The target is the ATP synthase F1 complex delta/epsilon subunit N-terminal domain-containing protein from Candidatus Levybacteria.

Target sequence: MNPDLNNQPLILLKIQTKEGVTFDDKVKAFTSFNEKGIFDVLPQHENFISVIKDKIIIHKASGEDQEIKIDNGVLKVYENEAHVFLGLTEPGKF

Starting antibody Fv, with heavy (HC) and light (LC) chains each numbered sequentially: VH: EVQLLESGGGLVQPGGSLRLSCAASGFTFKYSTMSWVRQAPGKGLEWVSTIDYDGEEKYDAESVKGRFTISRDNSKNTLYLQMNSLRAEDTAVYYCAKVWGWYGGDGDSAFFDPWGQGTLVTVSS VL: QSALTQPRSVSGSPGQSVTISCTGTRSDIGDDNYVSWYQQHPGKAPKVIIYDDSNRPSGVPDRFSGSKSGNTASLTISGLQAEDEADYYCSAYADNKILFGGGTKVTVL

Predicted complex (target, then binder):
């Protein structure tokens, strides 16, 4: 058993498109991009709203990273929950 | 797994140069802000330099500005510190560290997790 | 220059609580600038124990707590244990600079 996985603070990340929820899990952190540059959201991050672009890098509780390409979206962080709303185009579509 | 392994330390004369390397693994290095932090023997921690994920922005402590250059090679998952015009007061253990931080909130936040084990630089005649 | 001020040392007996202060200017430690704390055992690299004033990362026991009021951040270690004997550093990020306190040696009596 990996003790880091069992005692690790986590934040809920939910990614939604017009088609529905495409990611809904607790994660160690995630990284994205806005007009100020790259930023990280960790558990118990202050509440805020941001337009995001380019990609979301999900830092999973397992330690593995997952990259999701996006055009743009809106991120809302509120009370240790992060909700991402993506536009009409699916992430990574080309 | 996340690992940071510094190398390149050693003994150098004042006025000399040295290049430190930090090999990173177990995380997505190319999207991570990175720093060097040093600690002189028996002394406290001192921030040296920070570089953003793509190398476009670099921030140096005043004590090293113009003498040290932070850089990165994302294809090799490696962070570098080029140290020129070395002085006795640059003698320290140099740590590589991954920076976590955020923008868009009400305040400024950054912290270091994890740290490498450090590499000793000794500047002595 | 903008060094954060910590006591040189604090001590306590096993099971007691100790508190370490970290004081800076308003521009370095204020309502909008977050403080992190690092534990360093002799011969080891620092390890983050508190970030964003009061948040504990994975693997840090809940006997470590952080707080901030005005320009002073505090680290409290409750239920002090022998393994808590180490050096402790506060840090703040302000204006694209990283500041460290001078460090506090915690001694377990």
């Amino acid at each position: 058993m990996n003790p880091d996985l069992n005692n690790q603070p986590l934040i809920l990340l939910k990614i939604q498109t017009k088609e529905g929820v495409t990611f809904d899990d607790k994660v160690k952190a995630f990284t994205s991009f806005n007009e100020k540059g790259i930023f990280d959201v960790l558990p118990q991050h202050e509440n805020f709203i941001s337009v995001i672009k380019d990609k979301i890098i999900i830092h999973k509780a397992s330690g593995e990273d997952q990259e999701i390409k996006i055009d743009n979206g809106v991120l809302k962080v509120y009370e240790n929950e992060a909700h991402v709303f993506l536009g009409l185009t699916e992430p990574g579509k080309f | 797994e996340v690992q940071l392994l510094e190398s390149g330390g050693g003994l150098v004369q004042p006025g000399g140069s040295l290049r430190l390397s930090c090999a990173a693994s177990g995380f997505t290095f190319k999207y991570s802000t990175m720093s060097w932090v040093r600690q002189a023997p028996g002394k406290g921690l001192e921030w040296v330099s920070t570089i953003d994920y793509d190398g476009e922005e670099k921030y140096d402590a005043e004590s090293v500005k113009g003498r040290f250059t932070i850089s990165r090679d994302n294809s090799k998952n490696t962070l570098y510190l080029q140290m020129n015009s070395l002085r006795a007061e640059d003698t320290a253990v140099y740590y590589c560290a991954k920076v976590w931080g955020w923008y868009g909130g009400d305040g400024d936040s950054a912290f270091f997790d994890p740290w490498g084990q450090g590499t000793l630089v000794t500047v002595s005649s | 220059q903008s060094a954060l001020t910590q006591p040189r040392s604090v001590s306590g007996s096993p099971g007691q609580s100790v508190t370490i202060s970290c004081t800076g200017t308003r521009s370095d430690i204020g309502d909008d600038n977050y403080v992190s704390w690092y534990q360093q055992h002799p011969g080891k690299a620092p390890k983050v124990i508190i970030y964003d004033d009061s948040n504990r990362p994975s693997g840090v026991p809940d006997r470590f707590s952080g707080s901030k009021s005005g320009n002073t951040a505090s680290l409290t270690i409750s239920g002090l244990q022998a393994e808590d004997e180490a050096d402790y550093y506060c840090s703040a990020y302000a204006d694209n600079k990283i500041l460290f306190g001078g460090g506090t040696k915690v001694t377990v009596l």

Every structure and outcome here is a computational prediction, not an experimental measurement.

## Round 1: HC Phe27 and Tyr31

Mutating HC Phe27 to His and HC Tyr31 to Lys, both in CDR-H1, makes predicted affinity far lower than for the starting design, our first reference. Phe27 only grazes target Asp65, but Tyr31 lies against target Phe33, Lys55 and Ile57 and hydrogen-bonds to Lys55 and Glu67. Losing that ring and placing a positive charge near Lys55 could both hurt, though the mutant cannot be placed reliably enough to tell.

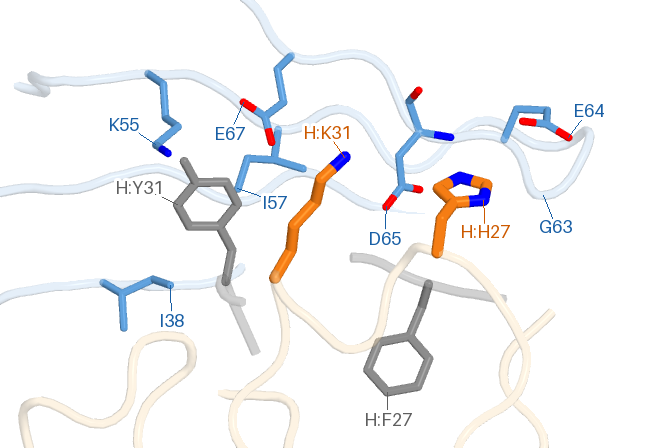
HC Phe27 to His and Tyr31 to Lys near target Lys55, Ile57, Asp65 and Glu67, with old side chains gray, new ones orange and target residues blue. Throughout, dashed lines are the polar contacts of just the one model drawn; the text follows the consensus of the predictions, so the two can differ.

## Round 2: HC Tyr53 and Val99

HC Tyr53 to Arg (CDR-H2) with HC Val99 to Ile (CDR-H3) is predicted to be strongly deleterious. Arg53 keeps the tyrosine's partners, target Phe33 and Ile38, and position 99 still just brushes target Asp40. The contacts do not explain the drop, although a charge may sit poorly on that hydrophobic patch.

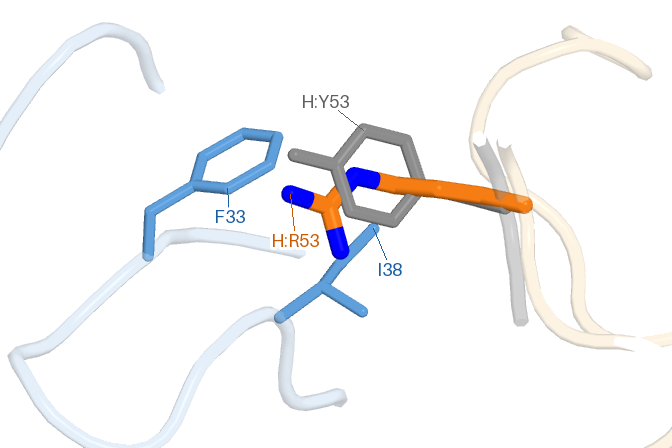
HC Tyr53 to Arg beside target Phe33 and Ile38.

## Round 3: HC Thr28 and Gly101

With HC Thr28 to Lys (CDR-H1) and HC Gly101 to Asn (CDR-H3), predicted binding is reduced. Lys28 trades threonine's side-chain hydrogen bond to target Asp65 for a salt bridge with target Glu67. Asn101 keeps the backbone bonds to target Asp40 and adds a bond to the backbone of target Ile38. The new contacts, including others from CDR-H3, may not make up for the lost threonine bond.

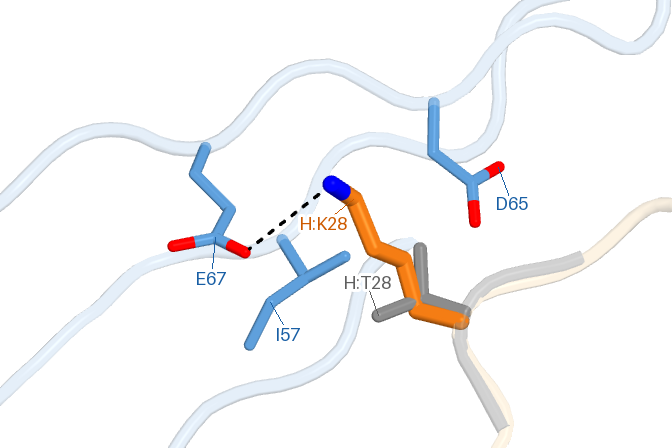
HC Thr28 to Lys with target Ile57, Asp65 and Glu67.

## Round 4: LC Tyr34 and Ser58

LC Tyr34 to Asn (CDR-L1) plus LC Ser58 to Thr (CDR-L2) is predicted to be neutral, so the reference stays. The shorter Asn34 loses the hydrogen bond to target Glu46, while Thr58 rests on target Gln8 as serine does. That bond appears dispensable here.

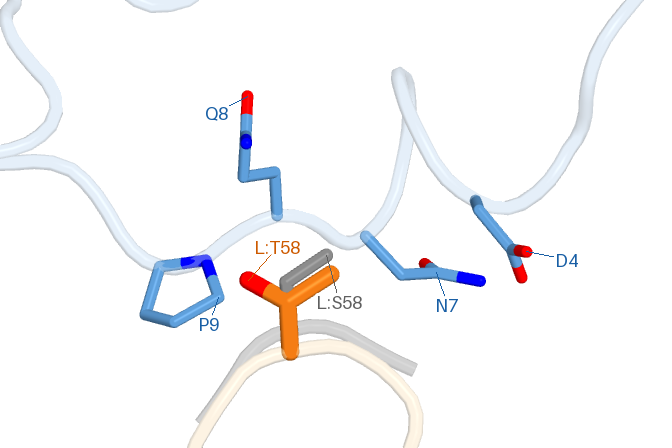
LC Ser58 to Thr near target Gln8 and Pro9.

## Round 5: HC Thr28 and Tyr53

The design with HC Thr28 to Tyr and HC Tyr53 to Phe is expected to be a weaker binder. Tyr28 leans on target Ile57 and Asp65 but loses both the backbone and side-chain hydrogen bonds to Asp65. Phe53 still covers target Phe33 and Ile38, which makes position 28 the likelier cause.

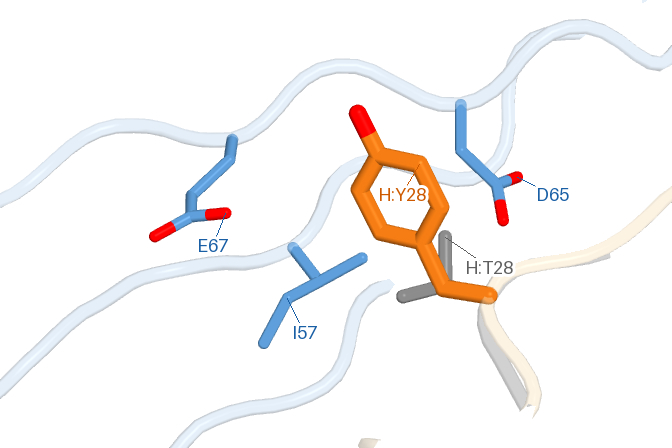
HC Thr28 to Tyr among target Ile57, Asp65 and Glu67.

## Round 6: HC Tyr53 and Gly101

For HC Tyr53 to Met with HC Gly101 to His, the predicted effect is negative. Met53 retains contact with target Phe33 and Ile38, and His101 preserves the backbone bonds to target Asp40. Flexible methionine may fit the patch less well than a ring, but the contacts leave the cause open.

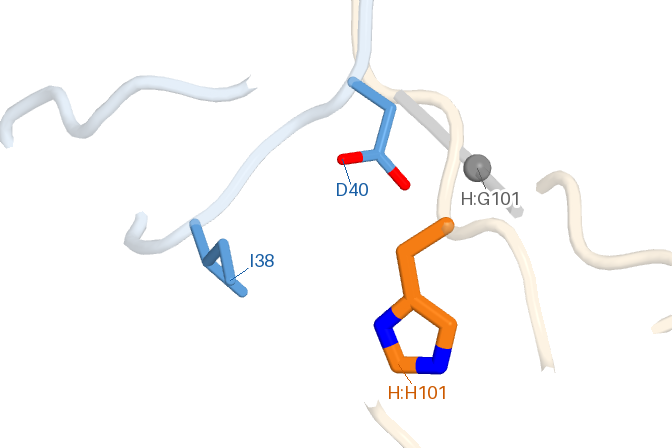
HC Gly101 to His beside target Ile38 and Asp40.

## Round 7: HC Trp100 and LC Arg56

Changing HC Trp100 to Asn (CDR-H3) and LC Arg56 to Gln (CDR-L2) lowers predicted affinity. The broad tryptophan ring spans target Ala29, Asp40, Leu42 and His59, whereas small, polar asparagine scarcely reaches Asp40. Gln56 gives up only a glancing contact with target Pro9, so the missing ring probably matters more.

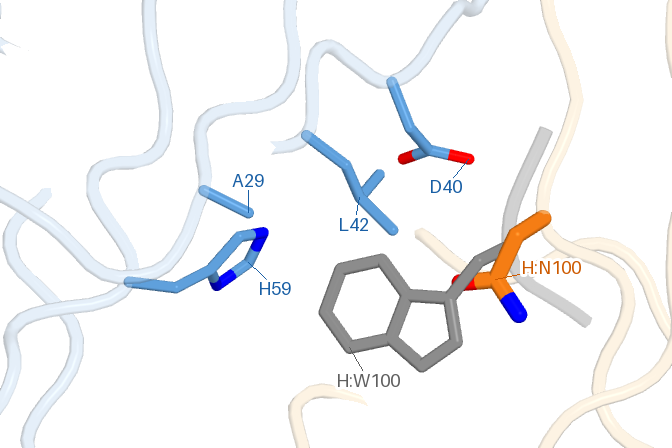
HC Trp100 to Asn with target Ala29, Asp40, Leu42 and His59.

## Round 8: HC Tyr31 and LC Asn55

HC Tyr31 to Pro and LC Asn55 to Ser (CDR-L2) together leave predicted binding greatly reduced. No dependable model of the complex emerges. Asn55 only skims target Pro43 and Gln44, so suspicion falls on proline, which lacks the tyrosine's aromatic face and hydroxyl and may distort CDR-H1.

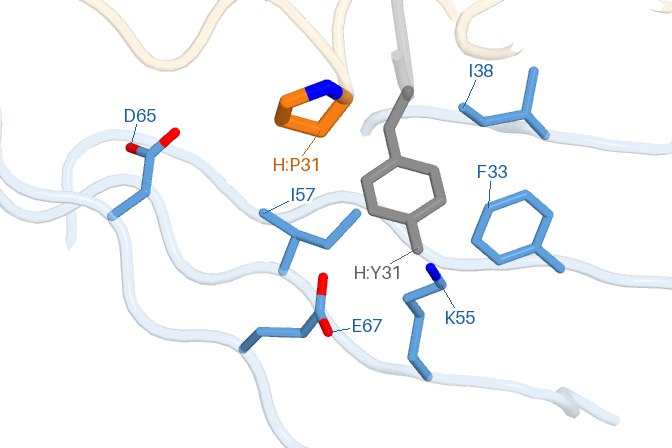
HC Tyr31 to Pro near target Phe33, Lys55, Ile57 and Glu67.

## Round 9: HC Tyr31 and LC Ser58

The pairing of HC Tyr31 to Glu and LC Ser58 to Leu is predicted to be deleterious. Glu31 forms a salt bridge with target Lys55 and still meets Ile57, but loses Phe33 and the bond to Glu67, whose charge it shares. Leu58 touches target Pro9 as well as Gln8. A salt bridge seems a poor substitute for everything tyrosine does.

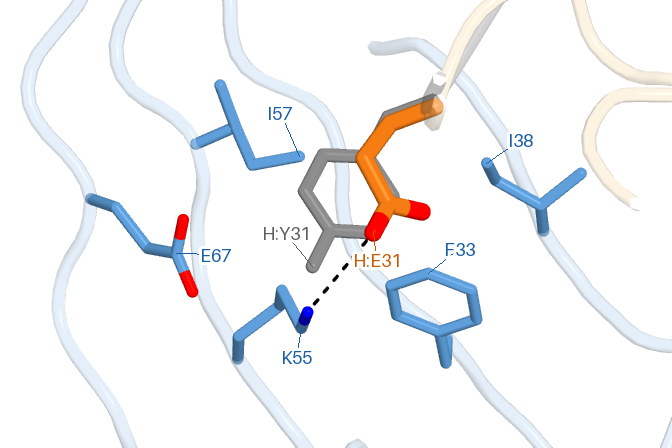
HC Tyr31 to Glu with target Phe33, Lys55, Ile57 and Glu67.

## Round 10: HC Tyr31 and Tyr53

Predicted affinity is lower with HC Tyr31 to Thr and HC Tyr53 to Phe. Of the tyrosine's partners, Thr31 keeps only target Ile57, and nearby HC Thr28 loses its backbone bond to target Asp65. Phe53 again holds its contacts, suggesting that threonine is too short for position 31.

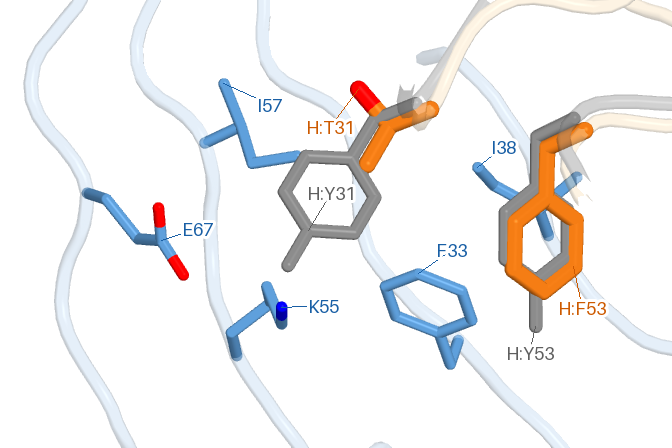
HC Tyr31 to Thr and Tyr53 to Phe near target Phe33, Ile38, Lys55, Ile57 and Glu67.

## Round 11: HC Thr33 and Asp106

HC Thr33 to Ser (CDR-H1) with HC Asp106 to Asn (CDR-H3) leaves predicted binding essentially unchanged. Neither residue at position 33 makes a lasting contact. Asn106 replaces a repulsion from target Glu46 with a hydrogen bond, while HC Tyr31 loses its bond to target Lys55. Removing the charge is not enough in this pairing, and the starting design remains the reference.

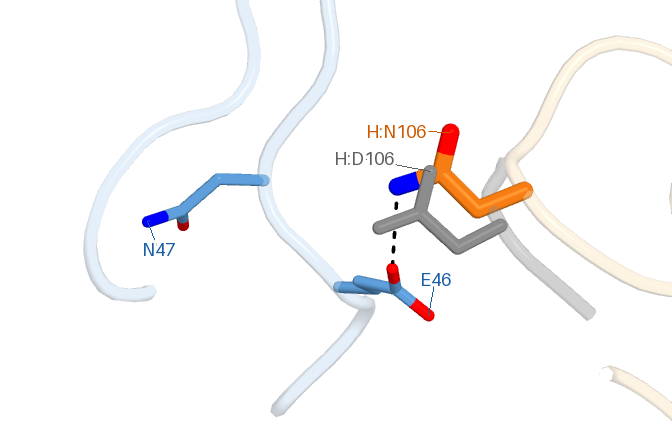
HC Asp106 to Asn beside target Glu46 and Asn47.

## Round 12: HC Gly105 and Asp106

In CDR-H3, HC Gly105 to Pro with HC Asp106 to Gly is predicted to be beneficial. Pro105 lightly touches target Glu46 and Phe48, where glycine makes no stable contact. Gly106 removes the repulsion and bonds to Glu46 through its backbone, and HC Trp102 now reaches Glu46 too. Since Asn106 also removes the charge without a gain, a better loop shape may contribute. Both mutations enter the reference.

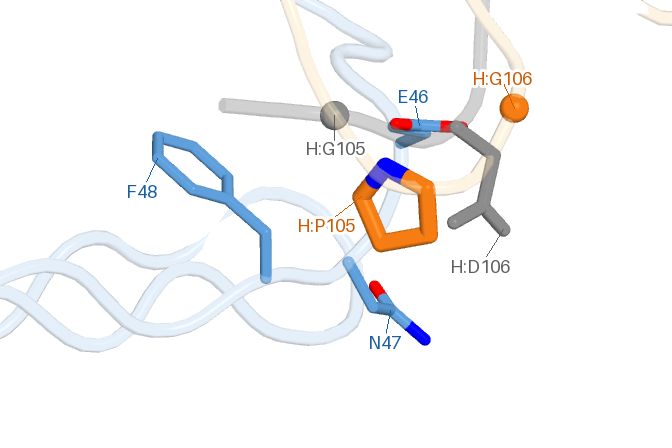
HC Gly105 to Pro and Asp106 to Gly with target Glu46, Asn47 and Phe48.

## Round 13: HC Val99 and Tyr103

With HC Val99 to Phe and HC Tyr103 to Phe, both in CDR-H3, the design is expected to be a much weaker binder. In the new reference, Tyr103 hydrogen-bonds to target Asn34 and the Gly37 backbone and rests against Lys36 and Phe39. Lacking the hydroxyl, Phe103 keeps only a faint touch on Lys36. Phe99 remains marginal to target Asp40, but its bulk could also disturb the loop.

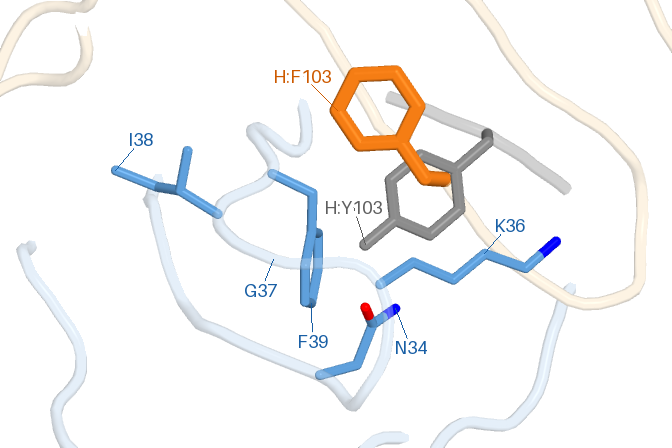
HC Tyr103 to Phe near target Asn34, Lys36, Gly37 and Phe39.

## Round 14: HC Trp102 and Phe111

The predicted effect of HC Trp102 to Phe and HC Phe111 to Val, both in CDR-H3, is positive. Phe102 keeps target His45 and exchanges Glu46 for Phe39 and Phe48, natural partners for an aromatic ring. The smaller Val111 still contacts target Leu42. Either mutation could be responsible, and both join the reference.

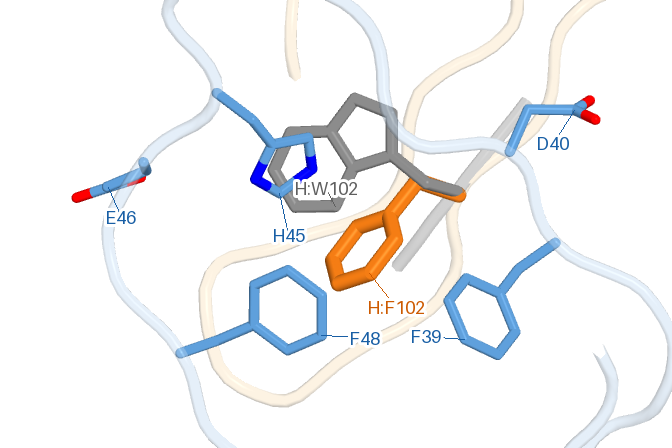
HC Trp102 to Phe among target Phe39, His45, Glu46 and Phe48.

## Round 15: HC Phe102 and LC Arg56

After HC Phe102 to Ile and LC Arg56 to Gly, predicted binding is reduced. Ile102 loses target Phe39, His45 and Phe48, and a backbone bond from HC Gly101 to target Asp40 disappears. Position 56 stays peripheral, near target Pro9 and Gln44. Position 102 seems to need a ring, beyond simple hydrophobicity.

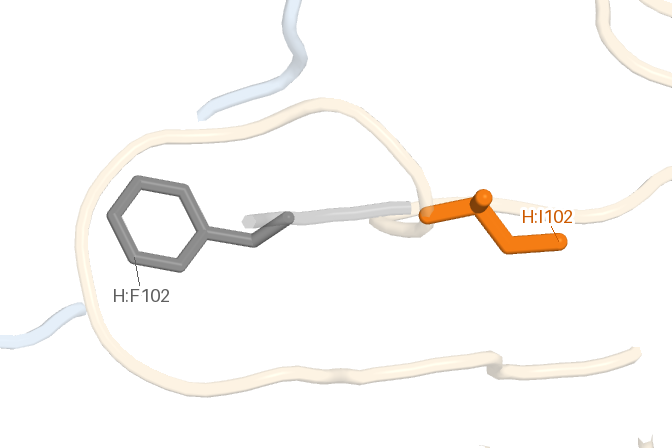
HC Phe102 to Ile, with the old binder overlaid on the new pose and no target residue near enough to draw.

## Round 16: HC Gly101 and Phe102

Combining HC Gly101 to Leu with HC Phe102 to Trp gives higher predicted affinity. The restored tryptophan keeps target Phe39, His45 and Phe48 and adds both packing and a hydrogen bond with Glu46, which its ring NH can supply. Leu101 makes the same backbone bonds to target Asp40 as glycine, asparagine and histidine, so its own contribution is unclear. Both mutations are kept.

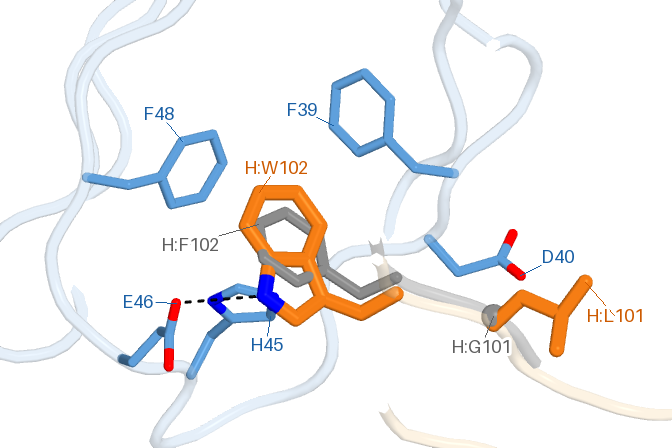
HC Gly101 to Leu and Phe102 to Trp with target Phe39, Asp40, His45, Glu46 and Phe48.

## What the predictions favor

The round 16 design is the best overall, with a confidently modelled interface and predicted affinity far above the start. Its net mutations are HC Gly101 to Leu, Gly105 to Pro, Asp106 to Gly and Phe111 to Val.

Final sequence: VH: EVQLLESGGGLVQPGGSLRLSCAASGFTFKYSTMSWVRQAPGKGLEWVSTIDYDGEEKYDAESVKGRFTISRDNSKNTLYLQMNSLRAEDTAVYYCAKVWLWYGPGGDSAVFDPWGQGTLVTVSS VL: QSALTQPRSVSGSPGQSVTISCTGTRSDIGDDNYVSWYQQHPGKAPKVIIYDDSNRPSGVPDRFSGSKSGNTASLTISGLQAEDEADYYCSAYADNKILFGGGTKVTVL

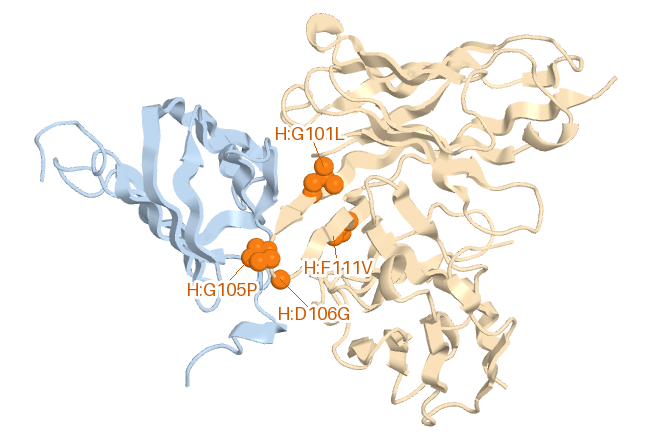
The final complex, with the target pale blue, the binder pale orange and side chains that differ from the start as orange spheres.

Because mutations come in pairs, preferences at single positions are inferences. The predictions favor aromatic rings at the main contacts: HC Tyr31 across target Phe33, Lys55, Ile57 and Glu67; HC Tyr53 on target Phe33 and Ile38; HC Trp100 by target Ala29, Asp40, Leu42 and His59; and HC Trp102 against target Phe39, His45, Glu46 and Phe48.

Around these, they favor the small hydroxyl side chain of HC Thr28 at target Asp65, backbone bonding from HC Leu101 to target Asp40, and the HC Pro105 and Gly106 pair beside target Glu46. HC Val111 and LC Tyr51, unchanged throughout, give target Leu42 hydrophobic partners. HC Tyr103 is worth keeping, although it makes no firm contact in the final model.

The moves to avoid are replacing the rings at HC 31, 53, 100 or 102 with non-aromatic side chains, enlarging HC Thr28, and giving up established packing or hydrogen bonds for a lone salt bridge.